# Designing a minibinder for a bacterial DUF1830 protein

The target is a bacterial DUF1830 domain-containing protein, possibly just one domain of it. The binding site lies across beta strands and nearby loops, where hydrophobic and aromatic side chains mix with charged ones.

Target sequence: MSLGCCSYRNDDDRMVILRCFGSDGFYLERVIFPFEVLNFVAPPEAEVEIWSHSIGSPELVATHPIRELVAPEPAELVNSN

The starting design is a helical minibinder of 71 residues: LMRRVREALDAIIEIQQELHRRGEFSSELDDARWELMDAVYDYRKGRISAGELEEVLNYAEEKIEEYKRQN

The binder's first helix lies along target Tyr27, Glu29, Val31 and Phe33. Its second helix covers the target stretch from Asp13 to Arg19 and reaches Trp51, His53 and Pro58. All structures and binding effects described here are computed by a model, not measured. Each candidate is made from the best design so far and compared with it.

Candidate 1. Arg33Asn/Trp34Asn/Asp38Trp underperforms badly in silico. In the starting binder, Arg33 forms a salt bridge with target Glu29, Trp34 rests against target Ile17, Trp51, Ser52, His53 and Pro58, and Asp38 hydrogen-bonds to target His53. The variant cannot be placed reliably on the target. Losing the broad tryptophan ring is a plausible cause, but any of the substitutions could contribute.

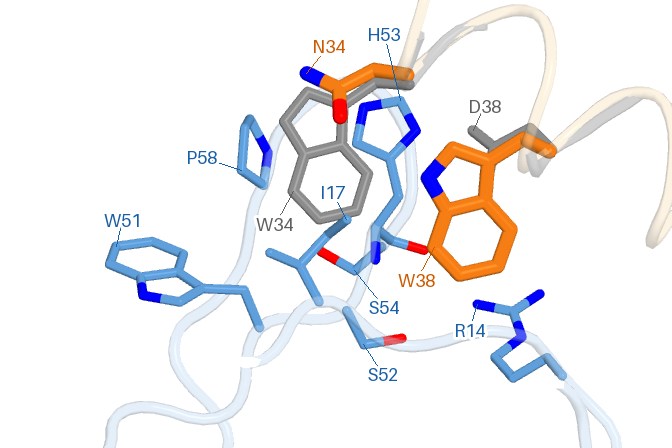
Trp34Asn and Asp38Trp laid onto the earlier pose near target Ile17, Trp51, His53 and Pro58, with old side chains gray, new ones orange and target residues blue. In every panel, a dashed line is a polar contact in that particular model; a bond that most other predictions lack is treated as absent in the text.

Candidate 2. Gln17Arg/His20Phe/Asp38His/Arg44Ala is predicted to be very harmful. Binder Gln17 and His20 originally lie against target Tyr27, with Gln17 hydrogen-bonding to its backbone, while binder Asp38 meets target His53 and binder Arg44 meets target Pro34. No dependable complex emerges, so it is unclear which change matters most.

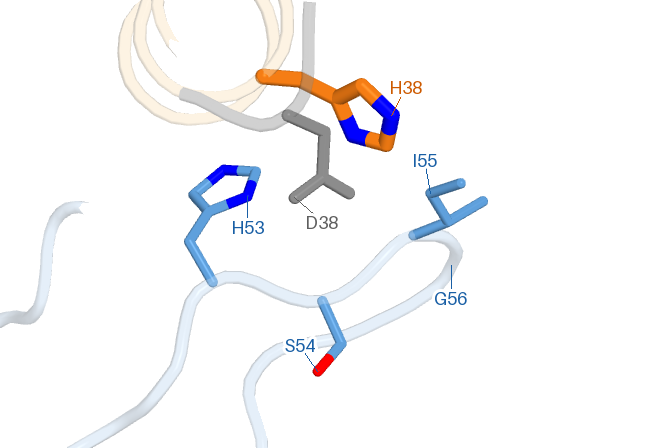
Asp38His beside target His53, Ser54, Ile55 and Gly56.

Candidate 3. Lys45Glu is predicted to be harmless, though no improvement, and is not kept. A salt bridge with target Asp13 gives way to neighboring negative charges. That even a charge reversal is tolerated suggests the pair contributes little, as is common for salt bridges exposed to water.

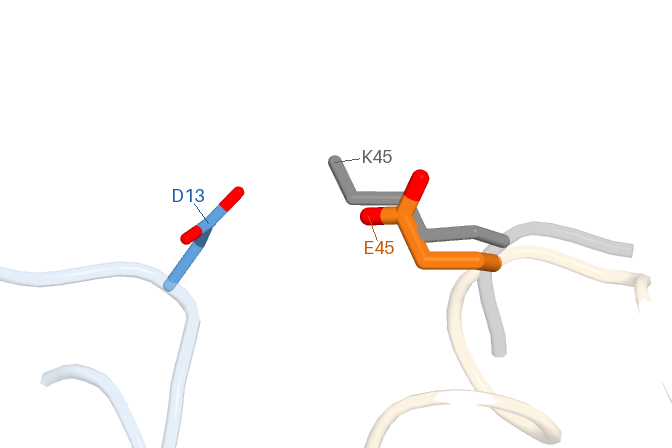
Lys45Glu next to target Asp13.

Candidate 4. With Arg6Trp, the binder performs about the same in silico, and the starting design stays. Tryptophan leans on target Phe33 just as arginine does, and binder Gln17 picks up a hydrogen bond to the backbone of target Glu29. An aromatic ring apparently offers no net advantage over arginine's long side chain here.

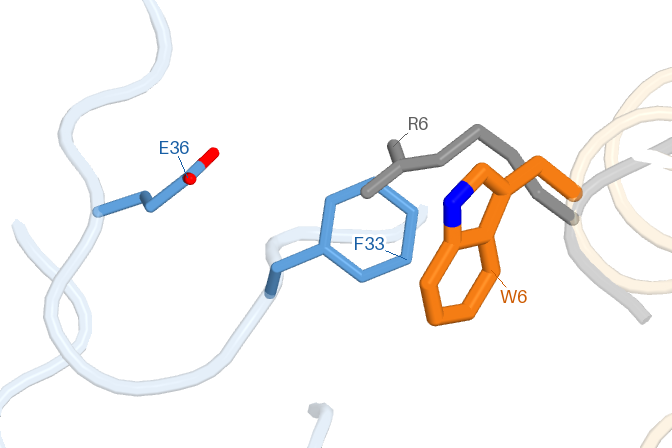
Arg6Trp with target Phe33 and Glu36.

Candidate 5. Arg6Tyr/Leu9Ala/Gln17Arg/Arg44Trp underperforms by a wide margin in silico. The original residues touch target Met15, Tyr27, Phe33 and Pro34, and the variant's placement is uncertain. Shortening binder Leu9 may strip hydrophobic cover from target Met15 and Phe33, although that effect is not isolated.

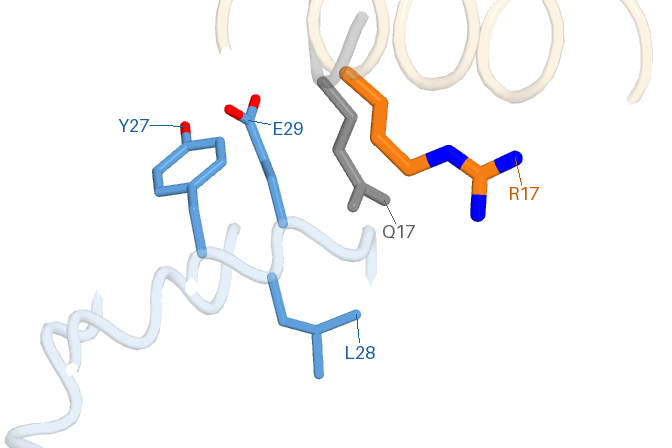
Gln17Arg laid onto the earlier pose beside target Tyr27, Leu28 and Glu29.

Candidate 6. Gln17Tyr/Trp34Thr/Asp38Asn/Tyr41Trp is predicted to be strongly harmful. It alters the binder's contacts with target Tyr27, the surface around Trp51 and His53, and the loop residues Asp13 and Arg14. Threonine is probably too small to stand in for tryptophan, but there is no trustworthy bound structure to confirm this.

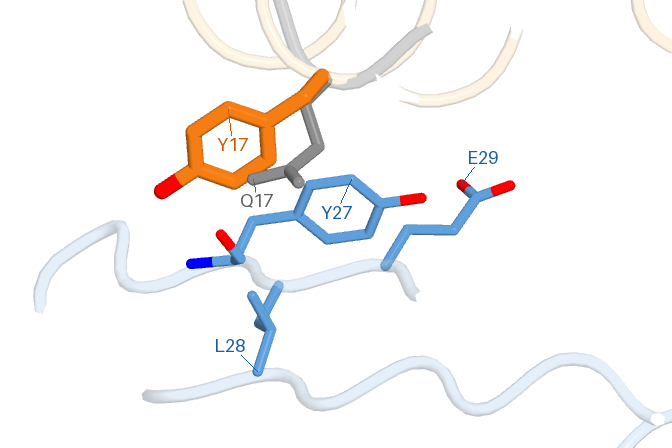
Gln17Tyr overlaid on the earlier pose, with target Tyr27, Leu28 and Glu29.

Candidate 7. Lys45Met leaves predicted binding essentially unchanged and is set aside. Methionine only grazes target Asp13, where lysine makes a salt bridge. Together with Lys45Glu, this suggests that the positive charge is dispensable.

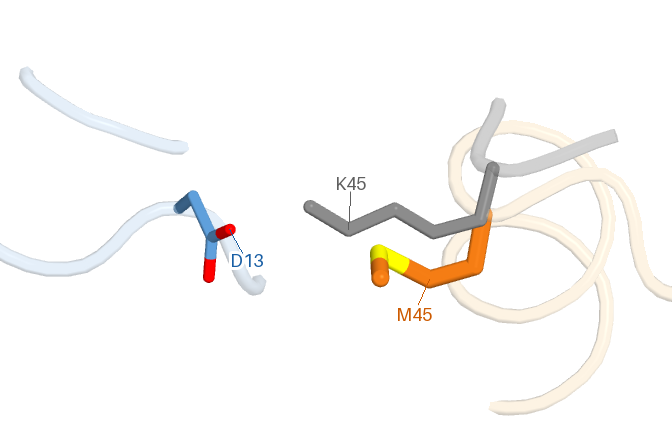
Lys45Met next to target Asp13.

Candidate 8. Asp30Gln/Trp34Leu/Tyr41His underperforms in silico. Glutamine lacks the charge that pairs binder Asp30 with target Arg19, and the other substitutions shrink the side chains facing target Trp51 and Arg14. Leucine may supply hydrophobicity without enough surface, though the model cannot settle where this variant sits.

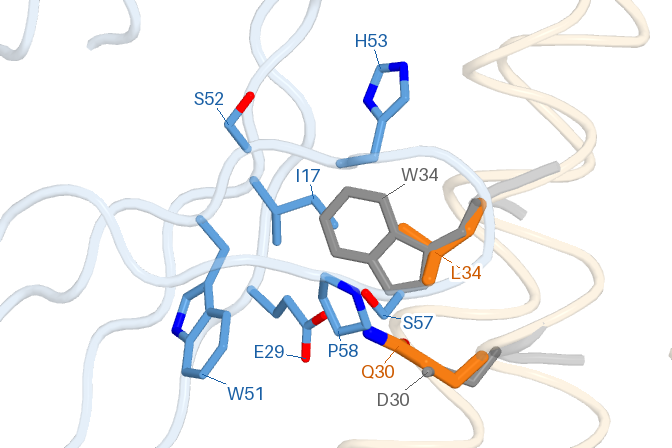
Trp34Leu and Asp30Gln with target Ile17, Glu29, Trp51, His53 and Pro58.

Candidate 9. Ile13Ser outperforms the starting design in silico and becomes the best design so far. Isoleucine presses against target Glu29 and Val31, whereas serine only brushes these and Arg30. Meanwhile, binder Gln17 gains a hydrogen bond to the backbone of target Glu29, and binder Arg33 reaches target Val31. A small polar residue may suit the charged glutamate better and leave room for its neighbors to settle.

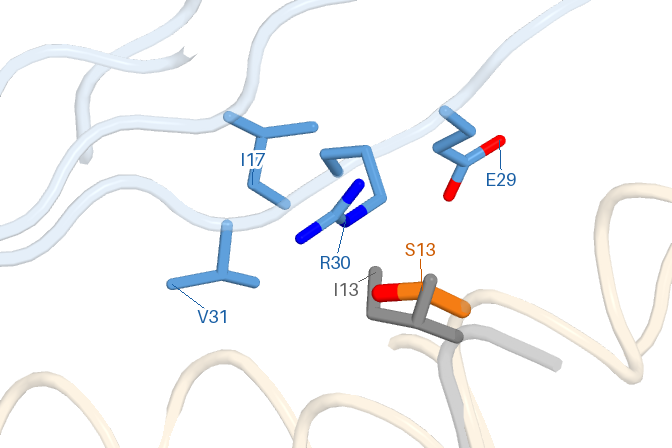
Ile13Ser among target Ile17, Glu29, Arg30 and Val31.

Candidate 10. Gln17His/Met37Arg/Lys45Tyr is predicted to be highly harmful. Before the change, binder Gln17 bonds to the backbone of target Glu29, binder Lys45 pairs with target Asp13, and binder Met37 nestles among target Met15, Val16, Ile17 and Val31. Putting a charge into that hydrophobic patch is a likely problem, but the variant yields no reliable geometry to check.

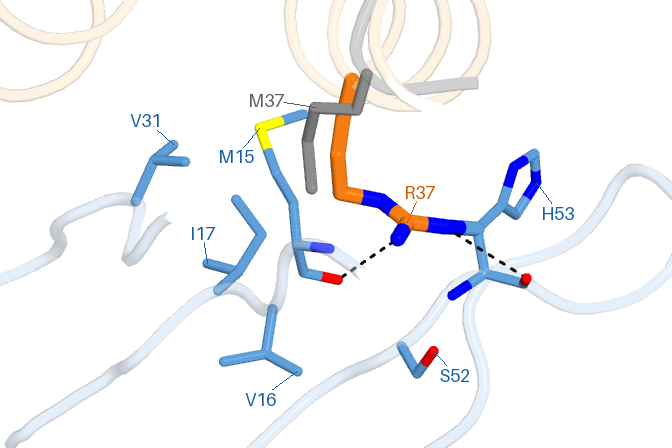
Met37Arg facing target Met15, Val16, Ile17 and Val31.

Candidate 11. Ser27Glu comes out neutral in silico and is not carried forward. Neither residue at this second-helix position makes lasting contact with the target. Binder Arg33 no longer sits close to the like charge of target Arg19, but no predicted benefit follows.

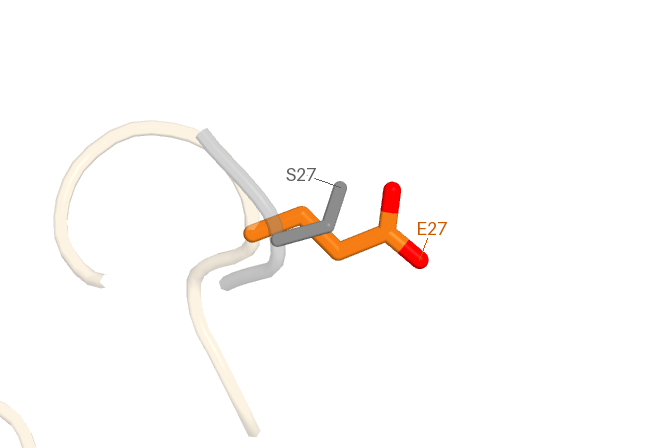
Ser27Glu, with no target residue near enough to be drawn.

Candidate 12. Ser13Gln/His20Leu/Trp34Glu severely underperforms the best design so far in silico. It restores bulk near target Glu29, replaces the ring lying on target Tyr27, and puts an acid where tryptophan covers target Ile17, Trp51 and Pro58. Each could be costly, and the model finds no convincing way to seat the binder.

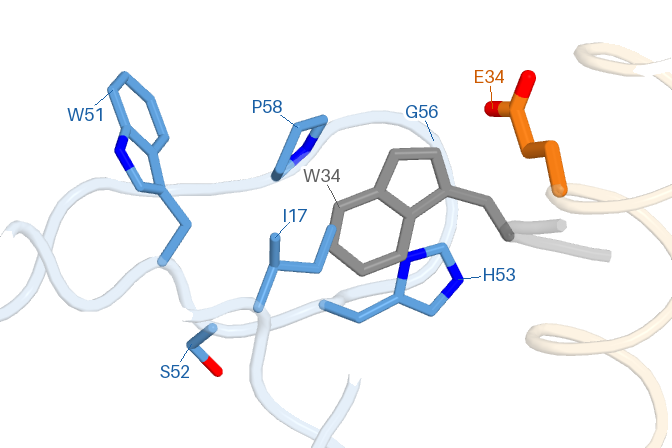
Trp34Glu near target Ile17, Trp51, His53 and Pro58.

Candidate 13. Gln17Met/Arg21Lys/Asn58Arg/Lys68Arg is predicted to be helpful, and all four substitutions are kept. Binder Met17 gives up glutamine's hydrogen bond to the target backbone but still lies along target Tyr27, Leu28 and Glu29. A flexible nonpolar chain may suit that surface, being cheaper to remove from water. The other positions make no persistent target contact, yet they could affect the helices, so methionine cannot take sole credit.

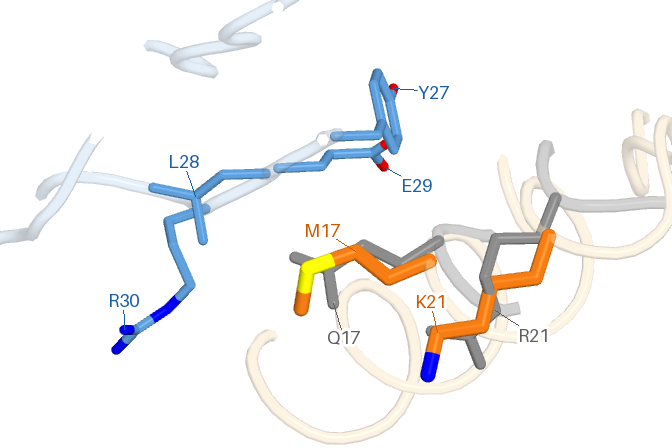
Gln17Met and Arg21Lys with target Tyr27, Leu28, Glu29 and Arg30.

Candidate 14. The combination Met17Asn/Trp34Asn/Tyr41Asn underperforms in silico. Binder Asn17 trades packing for a hydrogen bond to the backbone of target Glu29. Binder Asn34 keeps target His53 and Pro58 but loses Ile17, Trp51 and Ser52, and binder Asn41 makes only glancing contacts. A salt bridge appears between binder Asp10 and target Arg30, while the one to target Asp13 disappears. The new polar contacts seem unable to repay the lost packing.

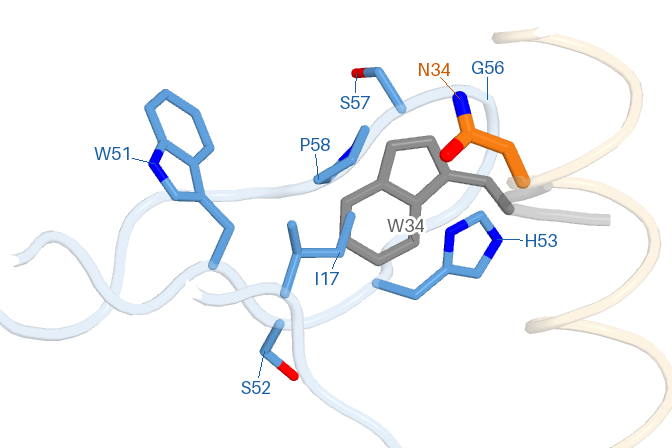
Trp34Asn with target Ile17, Trp51, Ser52, His53 and Pro58.

Candidate 15. Arg6Ile/Ser13Glu/Arg33Asn/Asp38Leu is predicted to be very harmful. The binder sits differently on the target: its residue 6 moves from target Phe33 and Glu36 to Gly56, and its new Glu13 pairs with target Arg14. Binder Asn33 lacks the salt bridge to target Glu29, and binder Leu38 loses touch with target His53. Repulsion between binder Glu13 and target Glu29 might help drive the shift.

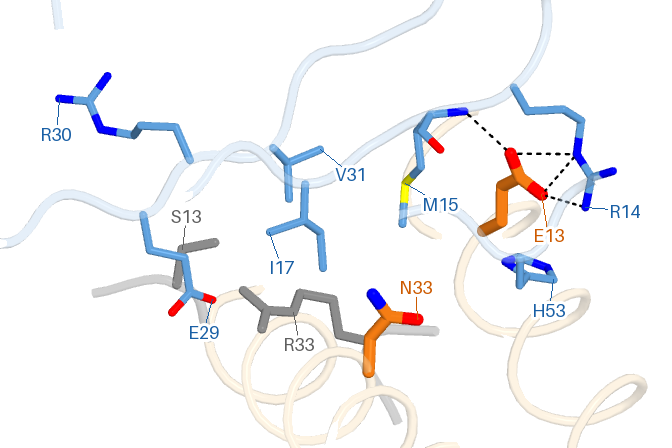
Arg33Asn and Ser13Glu with target Arg14, Met15, Ile17, Glu29 and Val31.

Candidate 16. Met2Gly/Arg3Met/Arg33Gln outperforms the best design so far in silico and takes its place. Binder Gln33 retains contact with target Val31, giving up target Ile17 and the salt bridge to Glu29, but it also removes a positive charge near target Arg19. Binder Ser13 now rests against target Glu29. Binder Gly2 drops a faint contact with target Phe33, and position 3 stays off the interface. Less repulsion and crowding may explain the gain, though no substitution is tested alone.

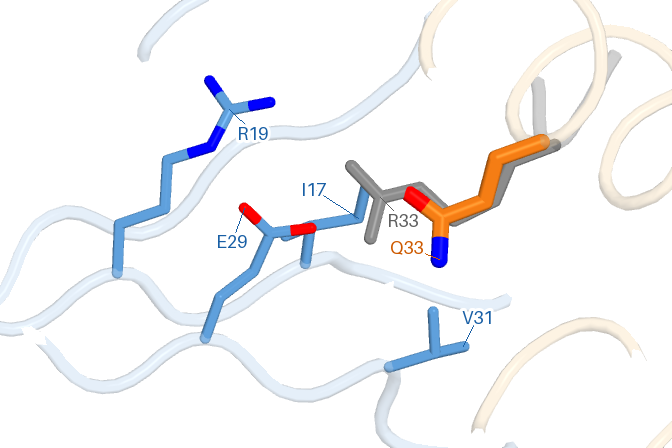
Arg33Gln among target Ile17, Arg19, Glu29 and Val31.

Candidate 17. Arg6Ala/Tyr41Ala/Arg44Tyr underperforms heavily in silico. Binder Ala6 still touches target Phe33 but cannot keep arginine's salt bridge to target Glu36. Binder Ala41 no longer reaches target Asp13 and Arg14, and binder Tyr44 loses a light contact with target Pro34. The salt bridge from binder Lys45 also goes, but it appears dispensable in earlier candidates, so the losses at positions 6 and 41 are likelier causes.

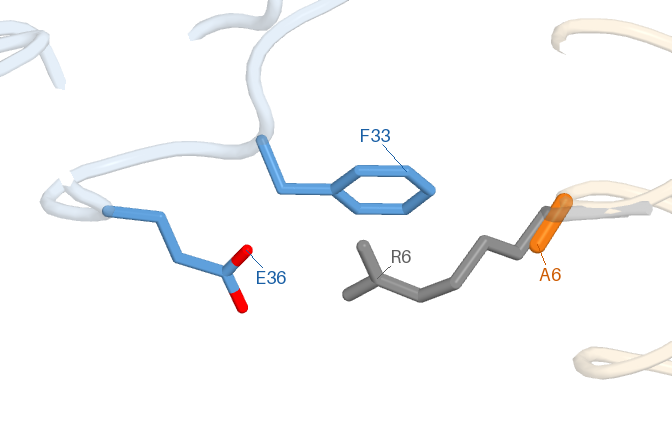
Arg6Ala beside target Phe33 and Glu36.

Candidate 18. Leu9Ser/Met37Ile/Arg44Phe is predicted to be strongly harmful. Binder Ser9 keeps target Val31 but loses Met15 and Phe33, while binder Ile37 keeps target Met15 and Ile17 but loses Val16 and Val31. Binder Phe44 finds no steady partner, and binder Gln33 slips off target Val31. The hydrophobic center appears less well filled, despite a new contact between binder Val5 and target Phe33.

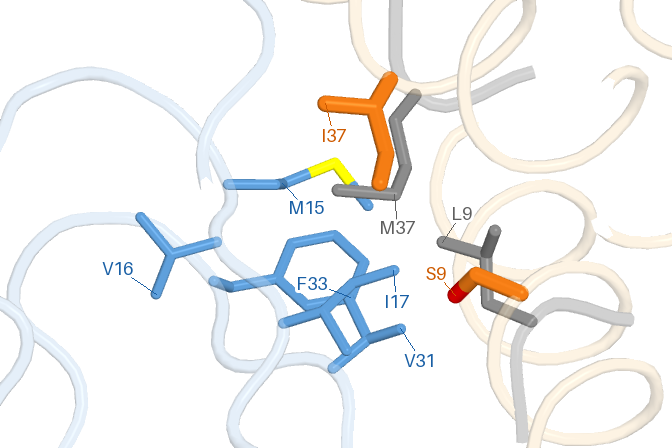
Met37Ile and Leu9Ser with target Met15, Val16, Ile17, Val31 and Phe33.

The best design overall is candidate 16, which carries Met2Gly/Arg3Met/Ile13Ser/Gln17Met/Arg21Lys/Arg33Gln/Asn58Arg/Lys68Arg. It far outperforms the starting design in silico, and its interface is predicted with confidence.

Final sequence: LGMRVREALDAISEIQMELHKRGEFSSELDDAQWELMDAVYDYRKGRISAGELEEVLRYAEEKIEEYRRQN

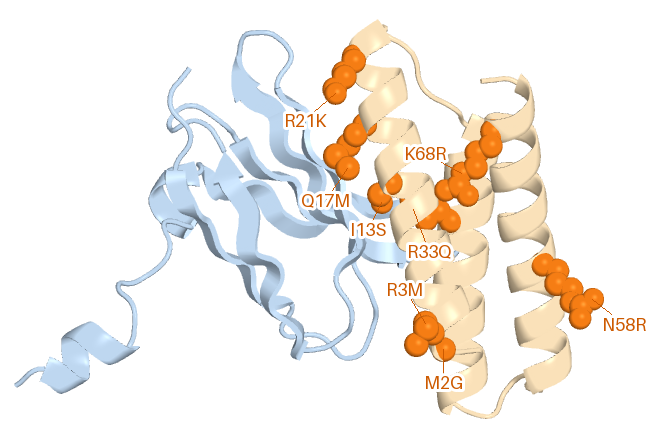
The whole final complex, with the target pale blue, the binder pale orange and side chains that differ from the start as orange spheres.

The predictions favor a binder with a well-filled hydrophobic center. Binder Leu9 and Met37 cover the patch around target Met15 and Val31, binder Trp34 spans target Ile17, Trp51, His53 and Pro58, and binder Tyr41 lies on target Asp13 and Arg14. Around them, binder Arg6, Glu14 and Asp30 pair with target Glu36, Arg30 and Arg19, respectively, and binder Asp38 hydrogen-bonds to target His53.

Along the target strand from Tyr27 to Val31, the predictions favor uncharged partners at binder positions 13, 17 and 33. The clearest case is the small Ser13, which helps on its own and ends up hydrogen-bonded to target Glu29. Nonpolar Met17 and polar Gln33 are supported only as parts of combinations. Binder position 45 appears not to need its charge, and position 6 tolerates tryptophan in the starting design.

The changes to avoid, on these predictions, are shrinking binder Leu9, Trp34 or Tyr41, putting a charged or branched residue in place of Met37, replacing Asp38, and enlarging Ser13. Most of these warnings come from substitutions made together, so they say more about preserving the packed surface as a whole than about the cost of any one change.